User: A methionine sits amid the helical residues of the site I'm studying, on a putative P27 family phage terminase small subunit from Bacillales. The binder is a nanobody.

Target: MAHEYKPKNIRKKAAKDVFYTLANELEKVNKLNDKTYLIINNFALLEQIKLDLIDDIRARGVVELFKNGSQEMMRDNKSVDKVMNTIERQRRLLAELRLTPASEREIVGMVATVEESDEFEKY

Starting nanobody: QVQLQESGGGLVQAGGSLRLSCTTSGFTSSISAMSWFRQAPGEEREFVGAIIPIIDLTDYADSVKGRFTISRDNAKNTFYLQMNSLKTEDTAVYYCAALVRSPRYPGGSEYYWGQGTQVTVSS

Folding the sequences together gives this model.
Amino acid sequence: MAHEYKPKNIRKKAAKDVFYTLANELEKVNKLNDKTYLIINNFALLEQIKLDLIDDIRARGVVELFKNGSQEMMRDNKSVDKVMNTIERQRRLLAELRLTPASEREIVGMVATVEESDEFEKY
Amino acid sequence: QVQLQESGGGLVQAGGSLRLSCTTSGFTSSISAMSWFRQAPGEEREFVGAIIPIIDLTDYADSVKGRFTISRDNAKNTFYLQMNSLKTEDTAVYYCAALVRSPRYPGGSEYYWGQGTQVTVSS
Repeated sequence: MAHEYKPKNIRKKAAKDVFYTLANELEKVNKLNDKTYLIINNFALLEQIKLDLIDDIRARGVVELFKNGSQEMMRDNKSVDKVMNTIERQRRLLAELRLTPASEREIVGMVATVEESDEFEKY
Repeated sequence: QVQLQESGGGLVQAGGSLRLSCTTSGFTSSISAMSWFRQAPGEEREFVGAIIPIIDLTDYADSVKGRFTISRDNAKNTFYLQMNSLKTEDTAVYYCAALVRSPRYPGGSEYYWGQGTQVTVSS
């Protein structure tokens, strides 16, 4: 009780919710400790950063077109690539936790990324 | 080899609707963003809209907001541009363009363009 784990440097509610869900799933299987705390806090911090990057994309747009001689070129908002980087880093952290498949699916459903989902909606 | 093929163009009356398709093949990396551009004769190519599939985020030019919708069908490797309430000024060749993360250069991205499909809106 005196050493209850709490999110550190995380201000967004959605990111805190991810932290607490991870902590609860680890506690169910007696895997919540100092080592796994660092992992889930980093995972939640990445979620916060991803949300900020998504906000930037919405504010500044996805791409712009510019000319390079006769060739037209796209220039992406660099936050797009950074979002993809946060997804990959979160995938590695989640794998390190070795959650049950059910727990992992719950966390994947909470994050701000849409995987190859919803193949069941065909009405 | 990487290919993008637009289809679904044609002649339509003002106020009508048309759905364009962009079928993708040969990509070894995930598509970070799919964009639609258009170009009328004698004019510069202009941005129409884009989607970031992994976060299901869309962005549209002001001239088409509320009339055009971008969507994806992962099972068919196809992106769509649904064009409603078409106006004569929407007459153009429409191109899809894919932003793909480079597997060799972290943080680098490459753009691939389709061949275009003609949309003609008559009054």

How do they meet?

Reply: Every structure and binding outcome here is computed, and none is measured. Numbering runs sequentially along each chain, without an antibody scheme.

That methionine, Met84, touches the binder's CDR2, which also lies against target Ile57, Val62 and Val80. CDR3 reaches target Asp76, Asp81 and Asn85, while framework aromatics meet target Val63 and Met74. Each variant is compared with the parent sequence, meaning the best design so far.

User: How does L57N affect recognition of the target?

Reply: Predicted recognition suffers badly. Binder Leu57, in CDR2, rests against target Ile57 and Arg58, whereas the asparagine variant has no reliably modelled placement. A short polar amide probably makes a poor cover for those hydrocarbon surfaces.

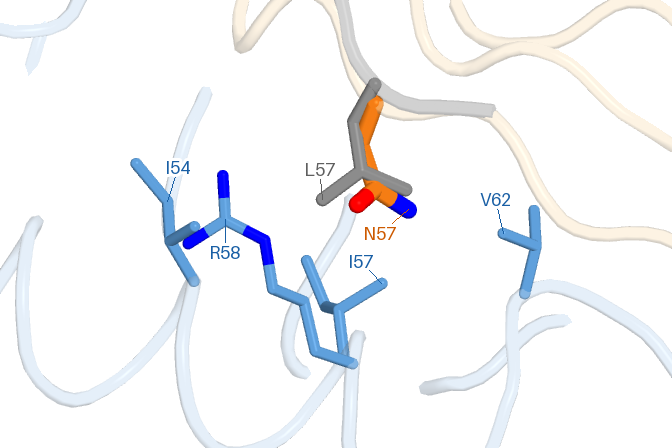
L57N is overlaid on the earlier pose near target Ile54, Ile57, Arg58 and Val62, with the old side chain gray, the new one orange and target residues blue. Here and below, any dashes link polar atoms that lie close in one sampled model; the description keeps to bonds found in a majority of the models.

User: Would L99K be a gain or a loss for binding?

Reply: A predicted gain. In CDR3, Leu99 simply leans on target Asp76. Lysine keeps that contact and forms salt bridges with target Asp76 and Asp81, so its positive charge appears to suit this acidic patch. L99K joins the parent sequence.

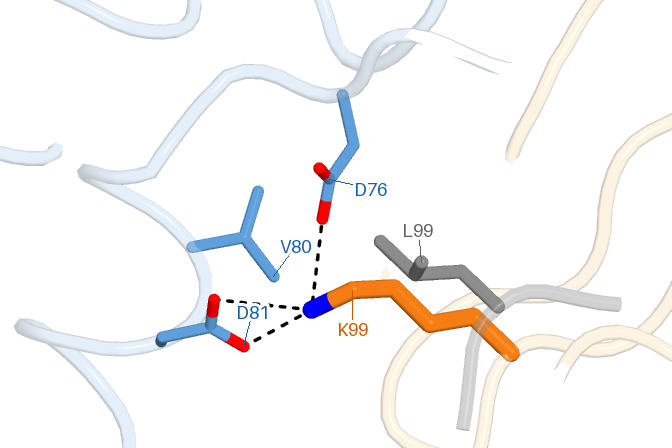
L99K is shown with target Asp76, Val80 and Asp81.

User: Would L57I count as affinity maturation?

Reply: No, it erodes predicted affinity and is not kept. The side chain still meets target Arg58 but trades target Ile57 for Ile54, and binder Glu44 loses contact with target Lys67. Isoleucine branches closer to the backbone than leucine, which may fit less well in this setting.

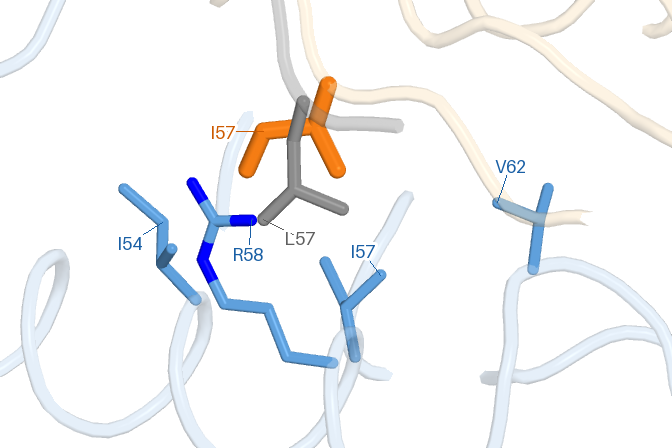
L57I is shown with target Ile54, Ile57, Arg58 and Val62.

User: Tell me plainly whether D56W helps or harms binding.

Reply: It greatly harms modelled binding. Asp56 in CDR2 only grazes target Val114, while tryptophan lies against target Phe120. That aromatic pairing looks reasonable, so the contacts don't explain the drop. Aspartate stays.

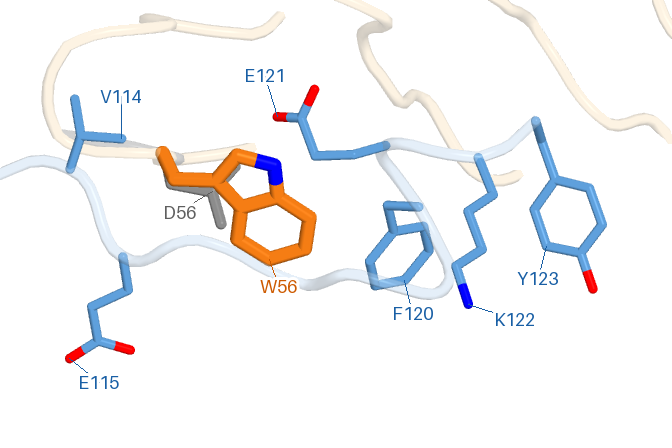
D56W is shown with target residues including Val114, Phe120 and Lys122.

User: Is G107D likely to make the binder stickier?

Reply: Yes, it is predicted to be stickier. Gly107 in CDR3 has no consistent partner, but aspartate brushes target Lys78, Asp81 and Asn85, and binder Lys99 gains contact with target Val80. Since the aspartate's contacts are light, part of the benefit may come from replacing a flexible glycine. G107D is carried forward.

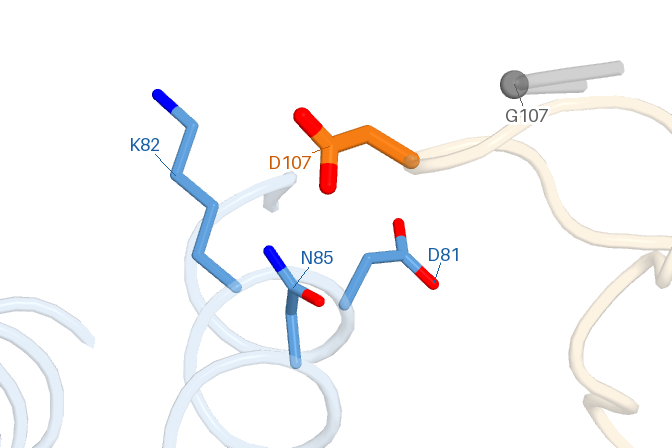
G107D is shown with target Asp81, Lys82 and Asn85.

User: Might L57I bind more poorly on this updated parent sequence?

Reply: Yes, poorer binding is expected. The side chain again exchanges target Ile57 for Ile54. Binder Lys99 gains packing against target Asp76, but framework Glu44 and Arg45 lose their contacts with target Lys67 and Leu65, respectively. The parent sequence is unchanged.

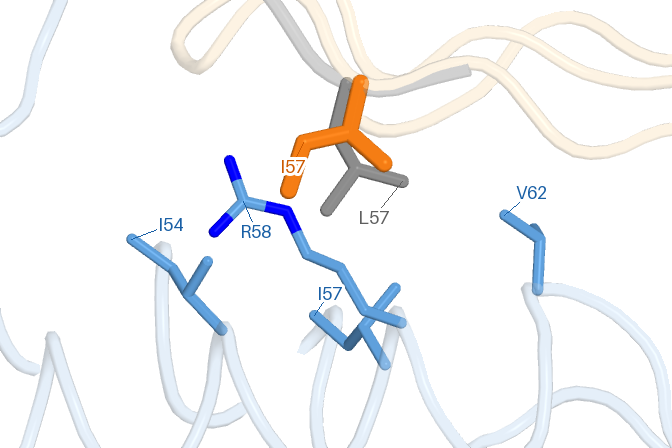
L57I appears beside target Ile54, Ile57, Arg58 and Val62.

User: What does S32F/L57I do to recognition?

Reply: Predicted recognition improves, and both mutations enter the parent sequence. In CDR1, Ser32 touches only target Met84, while phenylalanine spreads across Val80, Val83 and Met84. The pose shifts, and binder Ile57 holds leucine's former partners, target Ile57 and Arg58.

Backbone hydrogen bonds appear from binder Ile55 to target Arg58 and from binder Asp107 to target Asn85. Against that, binder Glu44 loses its salt bridge to target Lys67, and binder Arg101 nears the like-charged target Arg92. Because L57I alone fares worse on the same parent, the gain points to S32F, probably through its ring covering the hydrophobic helix face.

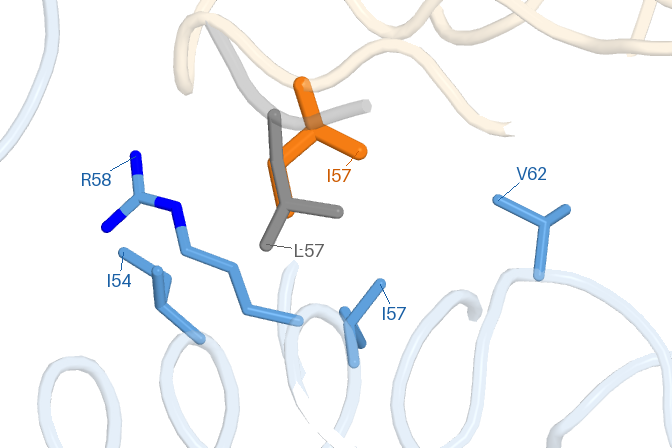
The L57I mutation is shown among target Ile54, Ile57, Arg58 and Val62.

User: Is the reversion D107G a gain or a loss?

Reply: A predicted loss, so Asp107 stays. Glycine retains the backbone hydrogen bond to target Asn85 but gives up packing there and a salt bridge with target Arg89. The binder also shifts, taking its Phe32 off target Val80 and Val83. A side chain here seems to help hold the pose.

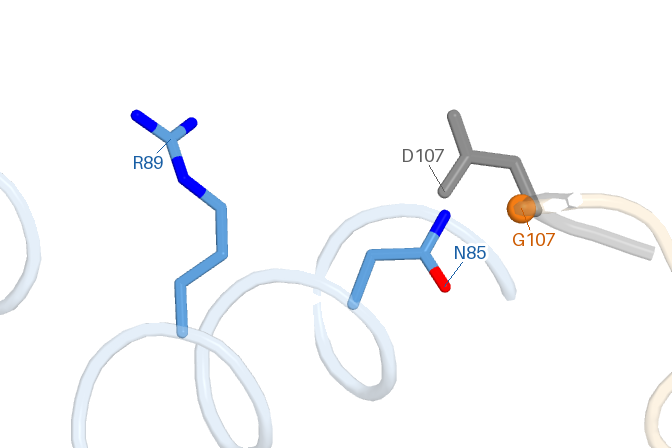
D107G is shown with target Asn85 and Arg89.

User: Would F32I/I54V mature affinity?

Reply: No, computed affinity falls, and neither is kept. Binder Ile32 reaches only target Met84, leaving Val80 and Val83. In CDR2, Val54 preserves contact with target Ile87 and the backbone hydrogen bond to Val114, but swaps packing on Thr113 and Glu116 for Met84 and Val114 as the pose moves. Smaller side chains may fill the site less well, though neither mutation can be blamed separately.

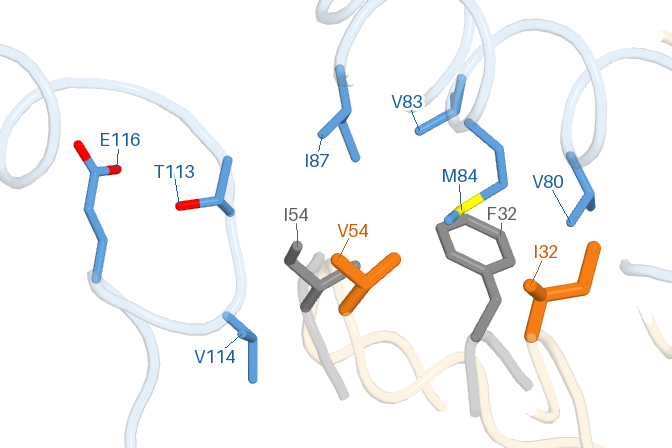
F32I/I54V is shown with target residues including Val80, Val83, Met84, Ile87 and Val114.

User: Does F32R help or harm?

Reply: It harms predicted binding severely. Arginine keeps contact with target Met84 and forms a salt bridge with Asp81, but leaves Val80 and Val83, and the pose changes. The new charge pair apparently cannot replace the ring's hydrophobic coverage. Phe32 remains.

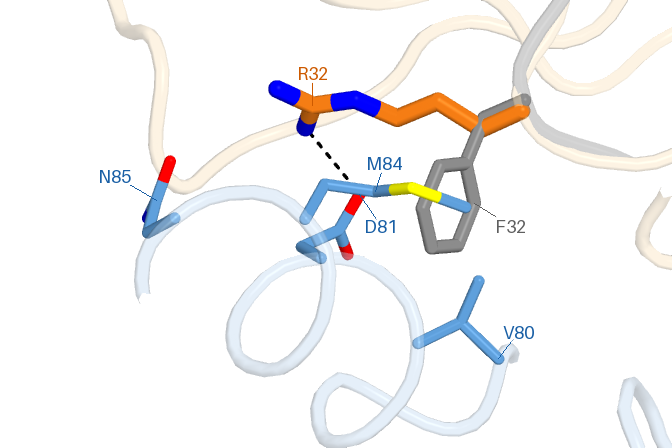
F32R is shown near target Val80, Asp81, Met84 and Asn85, with the old binder overlaid on the new pose.

User: Is K99E likely to make it stickier?

Reply: No, it is expected to be far less sticky. Binder Lys99 bridges target Asp76 and Asp81 and touches Val80; with glutamate, no dependable bound arrangement emerges. Repulsion from those aspartates is the likely cause, and lysine stays.

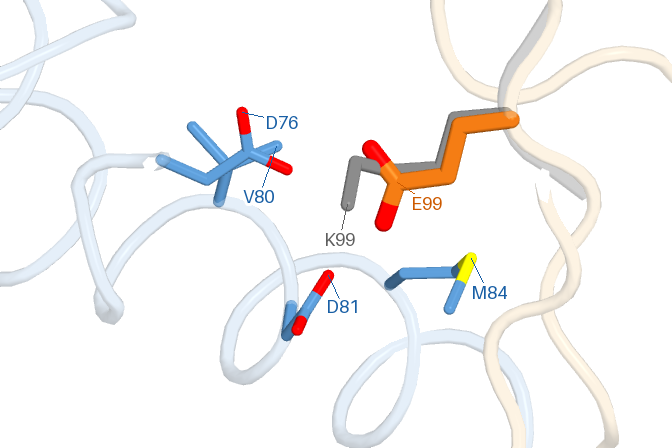
K99E is overlaid on the earlier pose near target Asp76, Val80, Asp81 and Met84.

User: Might the D59F variant bind more poorly?

Reply: Yes, much poorer binding is predicted. Asp59 in CDR2 sits against target Gly61 and Val62 and hydrogen bonds to the Val62 backbone. Phenylalanine additionally reaches target Ile57 and Arg58 but cannot make that bond, and in the shifted pose binder Phe32 leaves target Val80 and Val83. The small polar group probably helps position the loop, and it is retained.

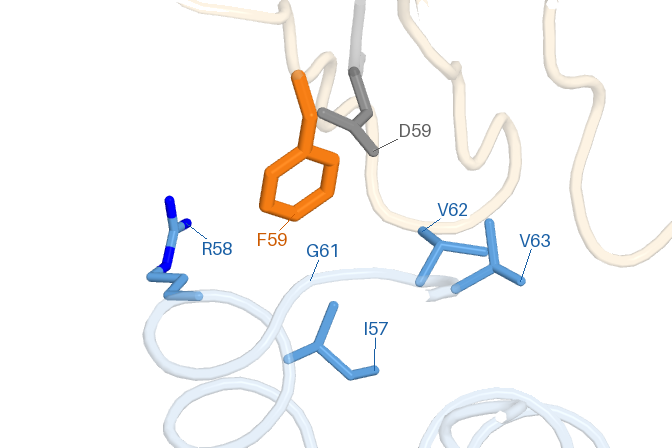
D59F is shown with target Ile57, Arg58, Gly61, Val62 and Val63.

User: How does recognition respond to S30G?

Reply: Predicted recognition looks essentially the same. Neither serine nor glycine at this CDR1 position makes lasting contact with the target. The parent sequence keeps Ser30.

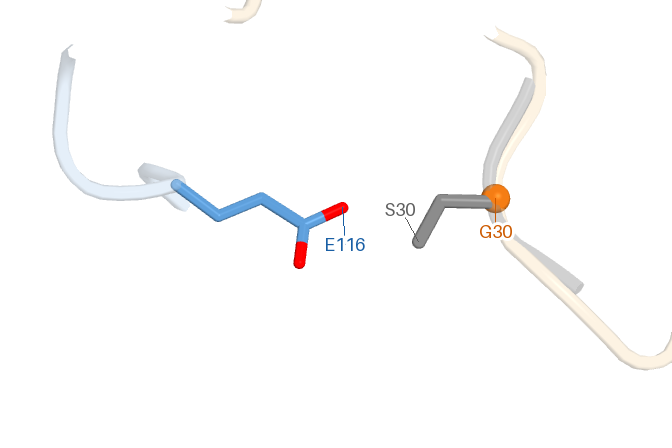
S30G is shown with target Glu116.

User: Would P53M/D56M be a gain or a loss?

Reply: A large predicted loss, so neither CDR2 mutation is adopted. Binder Pro53 skims target Val114, while Met53 finds no stable partner. Binder Asp56, which in this parent forms a salt bridge with target Lys122, gives way to a methionine against target Phe120. The pose shifts, and binder Ile54 loses its backbone hydrogen bond with target Val114. The loop's shape may be disturbed, but either mutation or both could be responsible.

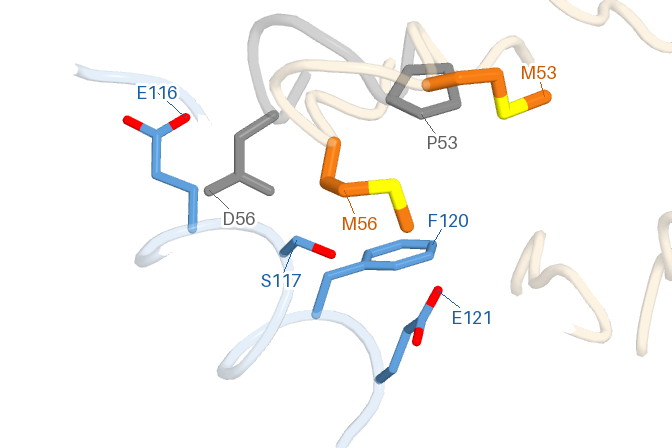
P53M/D56M is shown near target Glu116, Ser117, Phe120 and Glu121, with the old binder overlaid on the new pose.

User: Would D107Y be an affinity-maturing change?

Reply: No, predicted affinity stays about flat, and Asp107 is kept. Tyrosine preserves the backbone hydrogen bond and packing with target Asn85, and replaces the salt bridge to target Arg89 with packing along Glu88 and Arg89. Negative charge therefore seems dispensable here if the side chain offers other contacts.

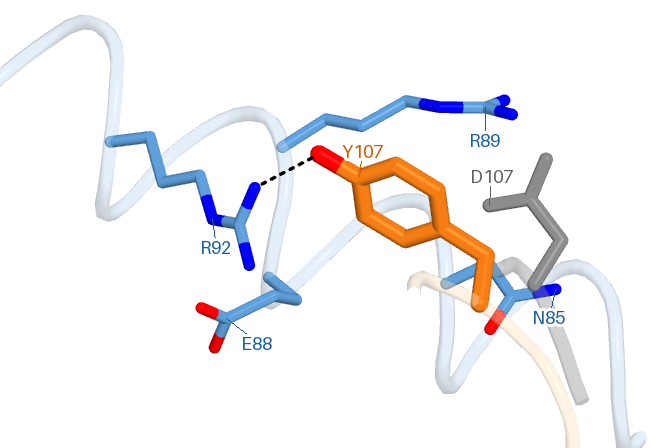
D107Y is shown with target Asn85, Glu88, Arg89 and Arg92.

User: Which design comes out best overall?

Reply: The S32F/L57I/L99K/G107D variant, which has a confidently modelled interface and is predicted to bind far better than the starting nanobody.

Its sequence: QVQLQESGGGLVQAGGSLRLSCTTSGFTSSIFAMSWFRQAPGEEREFVGAIIPIIDITDYADSVKGRFTISRDNAKNTFYLQMNSLKTEDTAVYYCAAKVRSPRYPDGSEYYWGQGTQVTVSS

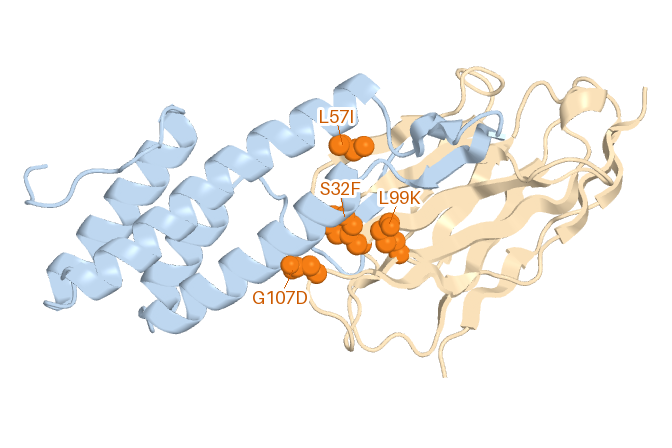
The whole final complex shows the target in pale blue and the binder in pale orange, with the S32F/L57I/L99K/G107D side chains as orange spheres.

User: What does this target want from a binder?

Reply: The predictions favor hydrophobic coverage of the helix around target Met84, with matching charge alongside. That means phenylalanine at binder position 32 over target Val80, Val83 and Met84, and lysine at binder position 99 between target Asp76 and Asp81. At binder position 107, aspartate and tyrosine serve about equally against target Asn85 and Arg89.

In CDR2, they favor keeping Ile54 with its backbone paired to target Val114, along with Asp56 and Asp59. Binder position 57 prefers an aliphatic side chain, with isoleucine appearing in an improved design only together with Phe32.

They argue against asparagine at binder position 57, an acid at 99, arginine at 32, glycine at 107 and bulky aromatics at 56 or 59, even where the replacement offers a new contact.